# Antibody Fv designs against a nucleoside-diphosphate sugar epimerase/dehydratase

An aspartate in a surface loop, contacted by both CDR-H1 and CDR-H3 of the starting antibody Fv, marked the site on this nucleoside-diphosphate sugar epimerase/dehydratase from Waltera. Nothing was assayed; all structures and effects on binding were computed.

Target sequence: MYNGVYTIEQYAYMHDTLMKWLKNKINGKSLGQRLLEMDISKVAIYGANELGKMVYNDIKESDVRVECFVDKNADKYSSSAEEIPVIKPSEISLLEKESYVLITPEYYFYEILTDLREKGITQERIISLAMIV

Starting Fv: VH: DVQLQESGPSLVKPSQTLSLTCSVTGDSITKIQSSWIRKFPGNRLEYMGYVSGSGKTFYNPSLKSRISITRDTSKNQYYLDLNSVTTEDTATYYCANRKLYYWGQGTLVTVSA VL: DIVLTQSPATLSVTPGNSVSLSCRASQSVYKRLHWYQQKSHESPRLLIKYATELVSGIPSRFSGSGSGTDFTLSINSVETEDFGMYFCQQLRTDLYTFGGGTKLEIK

Predicted complex (target, then binder):
């Protein structure tokens, strides 16, 4: 990540997903509503940066419960200032067993998916932002 | 907008099952998860549990296995069954969505012999 | 269980004055705390969500603050329609719990 922002390639990867999300919001359909249609009622959001927080703000208004953020840089986030906990990927066993992991950095989806599976999260509990737009 | 309304008997005898219905209008129950909450005399509120769109449940451990929360999507309704009631179950019962943004008007259920 | 302790139990106020109601959690609930108003013979009405977010349609004289274990509901210039019960509720865990309430009454 160059200077703390996404590269051009990372933005291009996200463009289609972000446009679909925006179109859904304009039509009154939230990410939370989509998750409920998929019978998903609990999530942890992987990625606590600006995008992850925007995803959180969309979902939290629905009946979907957001348990925590998961972020490699969890120590850089003040727990006293956050609305919910931020945990490290190494702490993923703290998740409630019915929670899905929603991966927001789509460019790194496969890498993160592989890491979470190695840590014991079944693949059916791992989803991306693109899968819910 | 989503509206919830409780219905059921206002009087139940001890040892019987308290059964209530929550009727939902204004949207499909597939877009919400139903909660039941009760308020005892003396203003103490107790969360009883919820049911998901697929019928998965969470129940307050204090209600043990006496409680059952179910749904019928074809009727857009949720249900509360509380078995083996005592006078201590006398309360106003509310249904709400899981986040407790939308509440029904409440129904008083008295448990007495 | 996460215990929420509200204080004071009763608060008498002259309309026009400002008040603050306290809610203390037995362990951190981060900002996962809602505030409700309940008037006689009515259902609870959500005022503040996630500790600080004013619900659409609620008058701006209501505000919430705090995080972790200490939370405050403030009412600037209390109006006669504000009298009633006020409850805090945590949603940090699936087992939601409520405070015992504060009764706001006319002095």
């Amino acid at each position: 990540m160059y200077n703390g922002v996404y590269t051009i390639e990372q933005y291009a990867y996200m463009h289609d997903t972000l446009m679909k999300w925006l179109k859904n919001k304009i039509n009154g359909k939230s990410l939370g509503q989509r998750l409920l249609e998929m019978d998903i009622s609990k999530v942890a959001i992987y990625g606590a940066n600006e995008l992850g927080k925007m995803v959180y703000n969309d979902i939290k208004e629905s009946d979907v419960r957001v348990e925590c953020f998961v972020d490699k840089n969890a120590d850089k986030y003040s727990s006293s200032a956050e609305e919910i906990p931020v945990i490290k990927p190494s702490e993923i066993s703290l998740l409630e067993k019915e929670s899905y992991v929603l991966i927001t950095p789509e460019y790194y989806f496969y890498e993160i998916l592989t890491d979470l599976r190695e840590k014991g999260i079944t693949q059916e509990r791992i989803i991306s932002l693109a899968m819910i737009v | 907008d989503v509206q919830l309304q409780e219905s059921g008997p206002s009087l139940v005898k001890p040892s019987q099952t308290l059964s209530l219905t929550c009727s939902v209008t204004g949207d499909s129950i597939t877009k919400i998860q139903s909660s039941w909450i009760r308020k005892f005399p003396g203003n103490r509120l107790e969360y009883m549990g919820y049911v998901s769109g697929s019928g998965k449940t969470f129940y307050n451990p204090s209600l043990k296995s006496r409680i059952s929360i179910t749904r019928d999507t074809s009727k857009n309704q949720y249900y509360l069954d509380l078995n083996s009631v005592t006078t201590e179950d006398t309360a106003t019962y509310y249904c709400a969505n899981r986040k407790l943004y939308y509440w029904g008007q409440g129904t008083l259920v008295t448990v007495s012999a | 269980d996460i215990v929420l302790t509200q204080s004071p139990a009763t608060l008498s106020v002259t309309p026009g004055n400002s008040v603050s109601l306290s809610c203390r959690a037995s362990q951190s609930v981060y900002k996962r705390l809602h505030w409700y108003q309940q008037k006689s013979h009515e259902s609870p009405r959500l005022l503040i969500k996630y500790a600080t977010e004013l619900v659409s349609g609620i008058p701006s004289r209501f505000s919430g603050s705090g995080s972790g274990t200490d939370f405050t509901l403030s009412i600037n210039s209390v109006e006669t329609e504000d009298f009633g019960m006020y409850f805090c509720q945590q949603l940090r865990t699936d087992l939601y719990t409520f405070g015992g309430g504060t009764k706001l009454e006319i002095k």

The prefixes H: and L: denote the binder's heavy and light chains, and target residues carry no prefix. Numbering is sequential along each chain. Each design was made from, and compared with, the best one so far, called the template.

Initially, the heavy chain met that aspartate, D63, as well as D39. The light chain reached K60, E61, R65 and the loop spanning E83 to P85.

## CDR-L1 and the heavy-chain loops

Swapping in L:K31S left a far weaker predicted binder. The lysine had rested against E83, with a hydrogen bond joining their backbones. The serine variant could not be placed reliably on the target, so the long side chain may have helped seat CDR-L1.

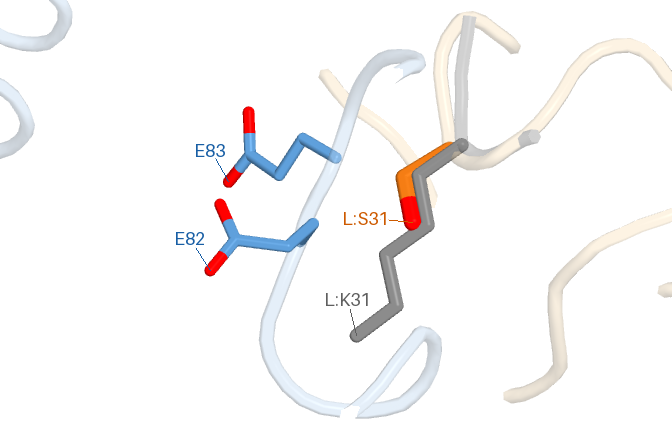
L:K31S near E82 and E83, with the old side chain in gray, the new one in orange and target residues in blue. Each close-up shows one of several predicted models, with close polar atoms joined by dashes; the text goes by what most predictions agree on, which may be fewer bonds.

For H:T30G, the computed verdict was a gain, and this design became the template. Neither residue held a steady target contact, but L:Y30 gained packing against E83. Any benefit was presumably indirect.

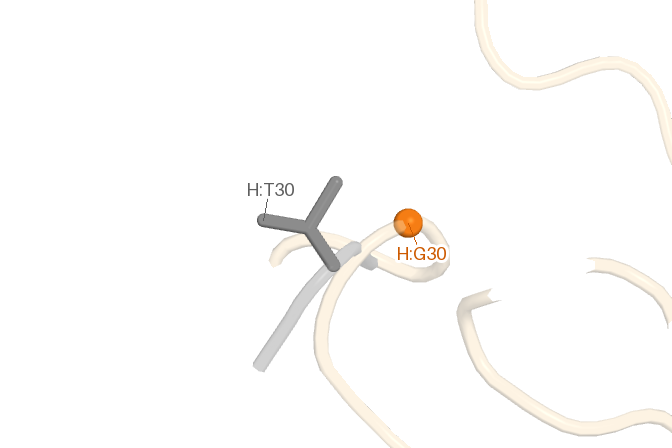
H:T30G, with no target residue close enough to draw.

For the H:S54I variant, the modelled interface bound far worse. The serine's hydrogen bond to D39 gave way to simple packing. Covering a carboxylate with a hydrocarbon group while removing its polar partner probably explained the loss.

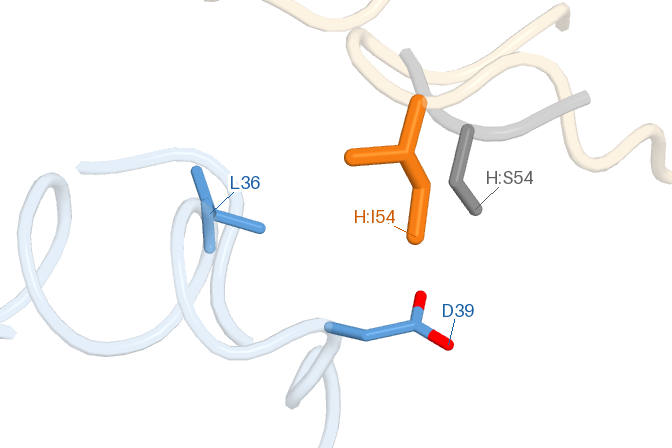
H:S54I beside L36 and D39.

The net result of L:R32Q was improved predicted binding, and the mutation was carried forward. Glutamine kept the hydrogen bond to Y56, added one to the E83 backbone and lay against I84, while L:R92 gained a bond to the E67 backbone. The shorter, neutral amide, which can both donate and accept hydrogen bonds, apparently fitted this spot better.

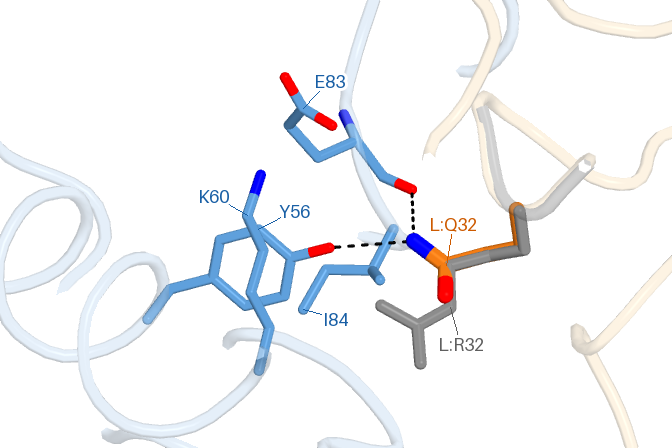
L:R32Q among Y56, K60, E83 and I84.

With H:Y101R, the Fv was expected to bind about as strongly as before, and the template was retained. The tyrosine had bonded to E61 in the starting design but had no persistent contact by this stage, and arginine found none either.

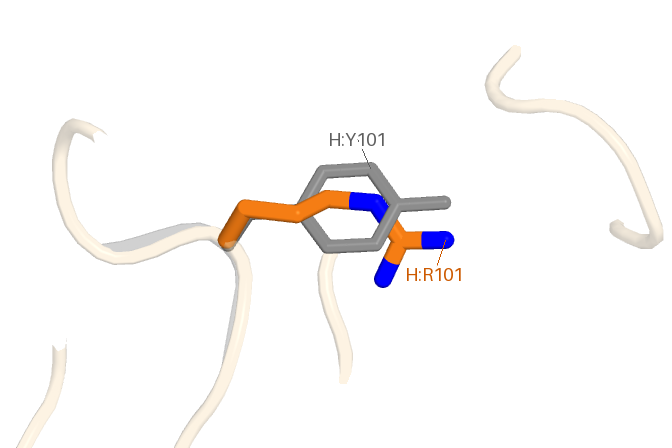
H:Y101R, with no target residue within drawing range.

The binder was next altered by H:I32Y, which loosened its predicted grip. Isoleucine had grazed D63, and tyrosine only brushed the target's Q33, E61 and D63. Backbone bonds appeared from H:G53 to D63 and from L:L91 to R65. However, H:Q33 lost its packing on D63, H:S54 its bond to D39 and H:K99 its bond to the K60 backbone, suggesting that the ring displaced useful contacts in this template.

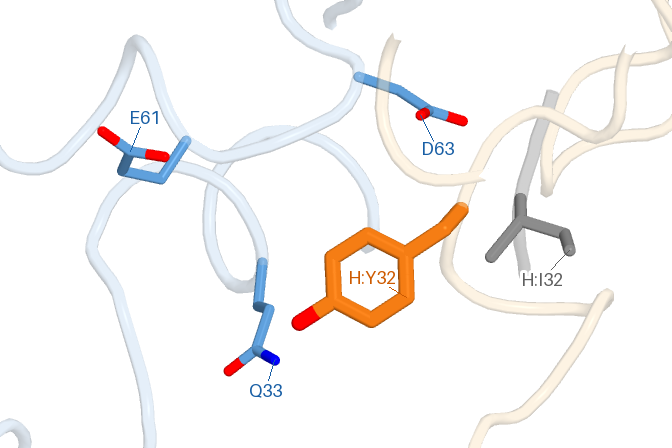
H:I32Y near the target's Q33, E61 and D63.

## The light chain at E61 and the E83 loop

Introducing L:K49N made the Fv a weaker binder in the model. This framework lysine had formed a salt bridge with E61, whereas the shorter, uncharged asparagine made no lasting contact. L:Y30 also came away from E83, and new backbone bonds from L:L91 and L:T93 to R65 evidently did not compensate.

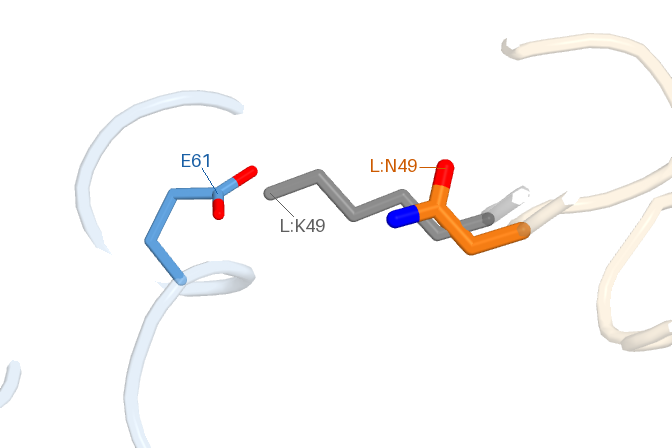
L:K49N opposite E61.

The predicted verdict on L:K49R was neutral, so lysine stayed. Arginine preserved the E61 salt bridge, although the H:K99 bond to V64 and the L:Y30 packing on E83 were lost. Together with the asparagine result, this suggested that the position needed a positive charge able to reach E61.

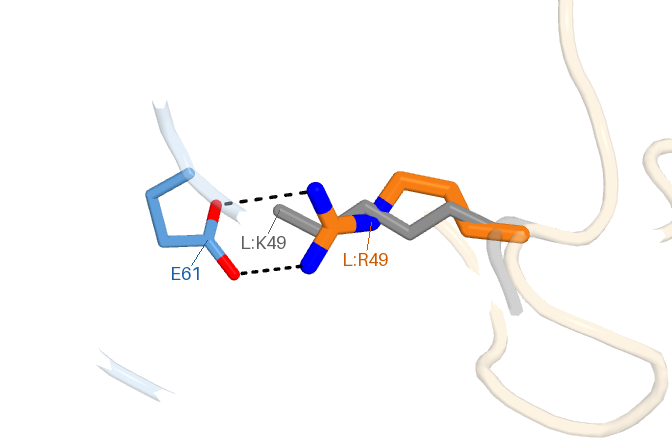
L:K49R opposite E61.

In the L:Y30T variant, the interface was computed to bind far worse. The ring had spread across S79, E82, E83, I84 and P85. Threonine gained a hydrogen bond to the E83 backbone but no longer reached S79 or E82, so broad coverage seemed to matter more than the added bond.

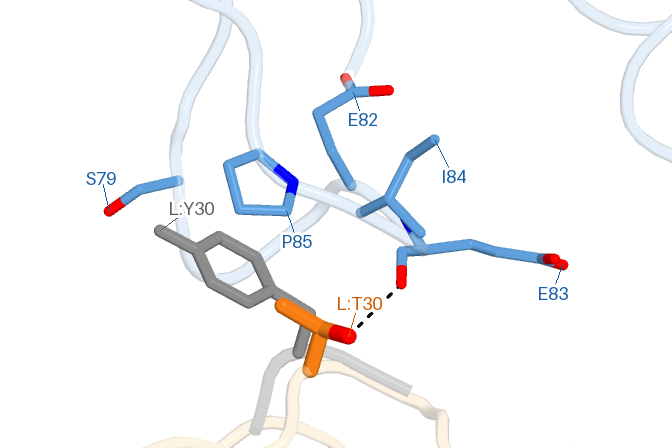
L:Y30T alongside S79, E82, E83, I84 and P85.

## CDR-H1 and the surrounding loops

Combining H:G30T, H:I32Y and H:Q33L improved predicted binding and gave the new template. Leucine kept the glutamine's backbone bond and packing at D63 and extended onto L36 and S41, plausibly a better nonpolar fit. The restored threonine only skimmed L36 and E37, as the tyrosine did L36 and D63. Elsewhere, H:K56 settled against D39, and H:R98 gained a salt bridge to E61 and a bond to its backbone. No single mutation could be credited, but H:I32Y, unfavorable alone, was tolerated in this company.

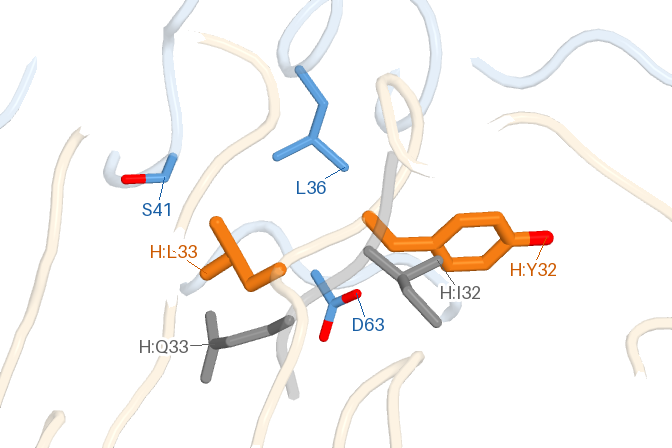
H:Q33L and H:I32Y near L36, S41 and D63.

When mutated by H:L33R, L:K31I and L:Q32Y, the Fv was predicted to bind far less strongly. No dependable bound arrangement emerged. The mutations replaced the leucine lying on L36 and S41, the lysine now paired with E82, and the glutamine bonded to Y56 and E83. Any of them could have been responsible.

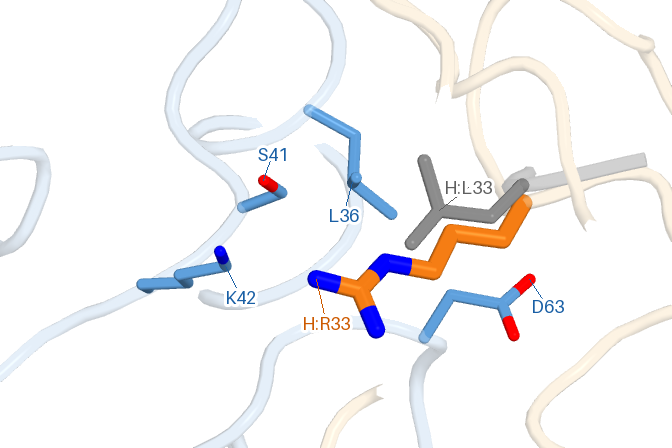
H:L33R laid onto the template's pose, with L36, S41, K42 and D63.

Altering the binder by H:T30Y kept its modelled grip much as it was, and the mutation was not adopted. Tyrosine leaned on E37, where threonine had only brushed L36 and E37. Extra contact at this edge appeared to be worth little.

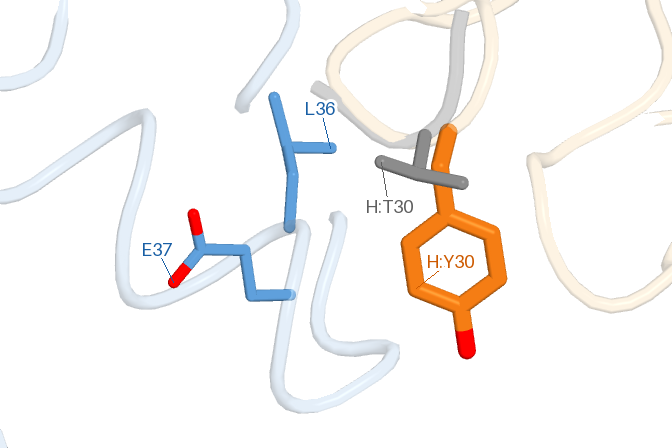
H:T30Y beside L36 and E37.

## The CDR3 loops along K60 to R65

Substituting L:L91Y produced a weaker predicted binder. Both residues made only glancing contact with R65, so local contacts did not explain the result. L:Y50 gained contact with E61, but H:K99 lost packing on S62 and L:Y30 on E82 and E83, perhaps because the larger ring shifted neighboring loops.

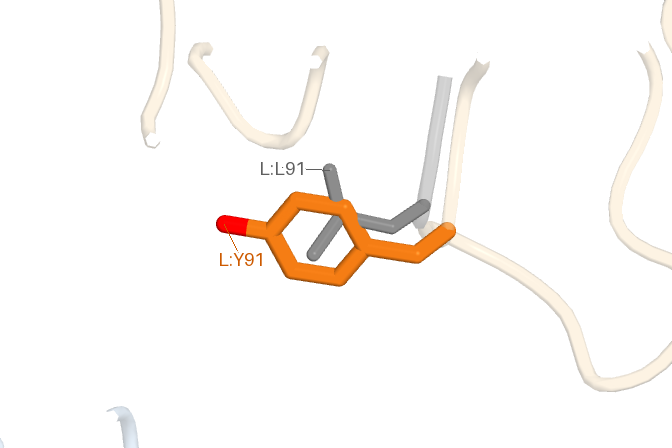
L:L91Y, with no target residue near enough to show.

For H:N97A, H:K99H and L:E53D together, the computed verdict was a loss. The lysine had bonded to the backbones of K60, S62 and V64; histidine reached only S62 among these, though it still held D63. H:A97 stayed marginal to D63, L:D53 kept the K60 salt bridge, and L:K31 lost its pairing with E82. Removing the lysine's amine, a good partner for backbone carbonyls, was a likely cause but was not tested alone.

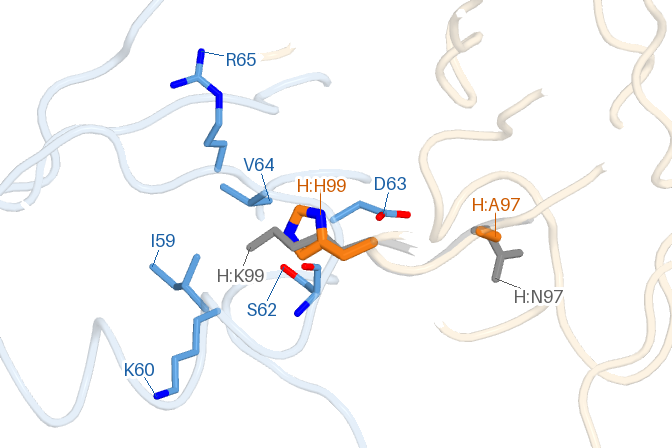
H:K99H and H:N97A with I59, K60, S62, D63, V64 and R65.

## The CDR1 loops of both chains

For the H:Y32I variant, the modelled interface bound about the same, and tyrosine was kept. Either residue touched L36 and D63 only lightly, although with isoleucine H:R98 lost its links to E61. The tyrosine therefore seemed unnecessary for the earlier combined gain.

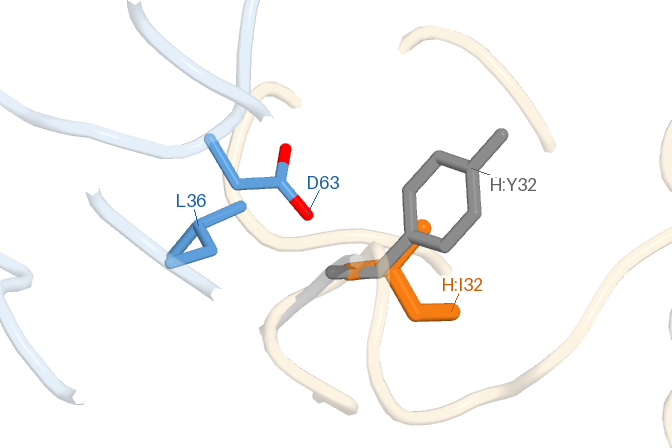
H:Y32I near L36 and D63.

The net result of L:Y30V was poorer predicted binding. Tyrosine had covered E82 through P85, whereas valine met only E83, and the adjacent L:K31 lost its backbone bond and salt bridge to E82. Like threonine, this small branched residue appeared unable to span the loop.

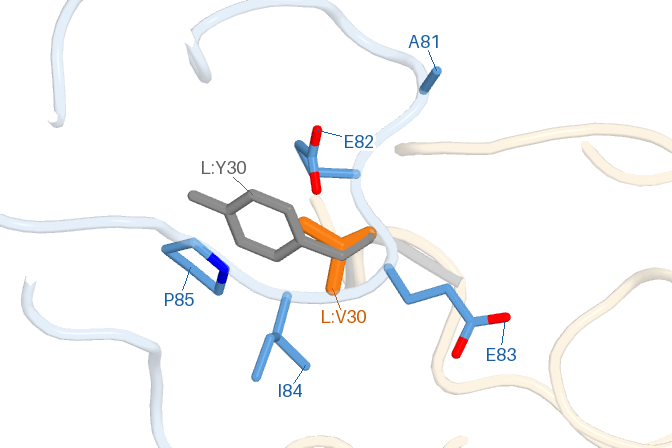
L:Y30V alongside A81, E82, E83, I84 and P85.

## The whole interface

The best design came from combining H:G30T, H:I32Y and H:Q33L. Because H:T30 was thereby restored, it differed from the start only by H:I32Y, H:Q33L and L:R32Q. It was predicted to bind far better than the starting Fv, and its interface was modelled with confidence.

Final Fv: VH: DVQLQESGPSLVKPSQTLSLTCSVTGDSITKYLSSWIRKFPGNRLEYMGYVSGSGKTFYNPSLKSRISITRDTSKNQYYLDLNSVTTEDTATYYCANRKLYYWGQGTLVTVSA VL: DIVLTQSPATLSVTPGNSVSLSCRASQSVYKQLHWYQQKSHESPRLLIKYATELVSGIPSRFSGSGSGTDFTLSINSVETEDFGMYFCQQLRTDLYTFGGGTKLEIK

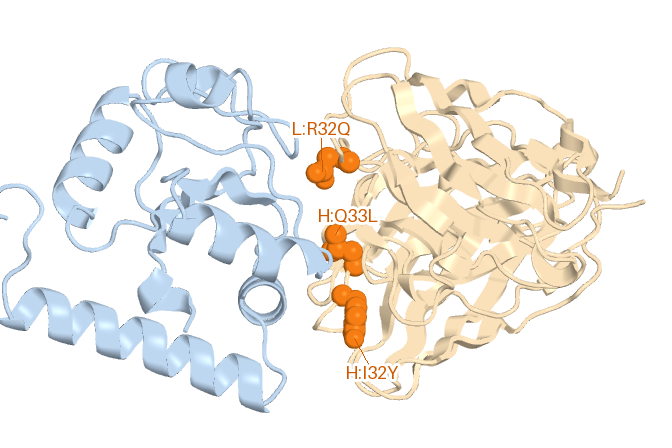
The final complex, with the target in pale blue, the binder in pale orange and side chains that differ from the start as orange spheres.

On the heavy chain, the predictions favored a small hydrogen-bonding residue, H:S54, facing D39. Around D63 they favored the nonpolar H:L33 and the long amine of H:K99, although the evidence for both came from combined mutations. On the light chain, they favored a broad ring at L:Y30 and a long basic side chain at L:K31 along the E83 loop, an amide at L:Q32 between Y56 and E83, and lysine or arginine at L:49 opposite E61. The salt bridges from L:D94 to K42 and R65 were present at both start and finish but were never probed.

The predictions disfavored shrinking L:Y30 or L:K31, removing the charge at L:K49, putting a bulky hydrophobic residue in place of H:S54 and enlarging L:L91. Tyrosines introduced singly at lightly touching positions brought no predicted benefit.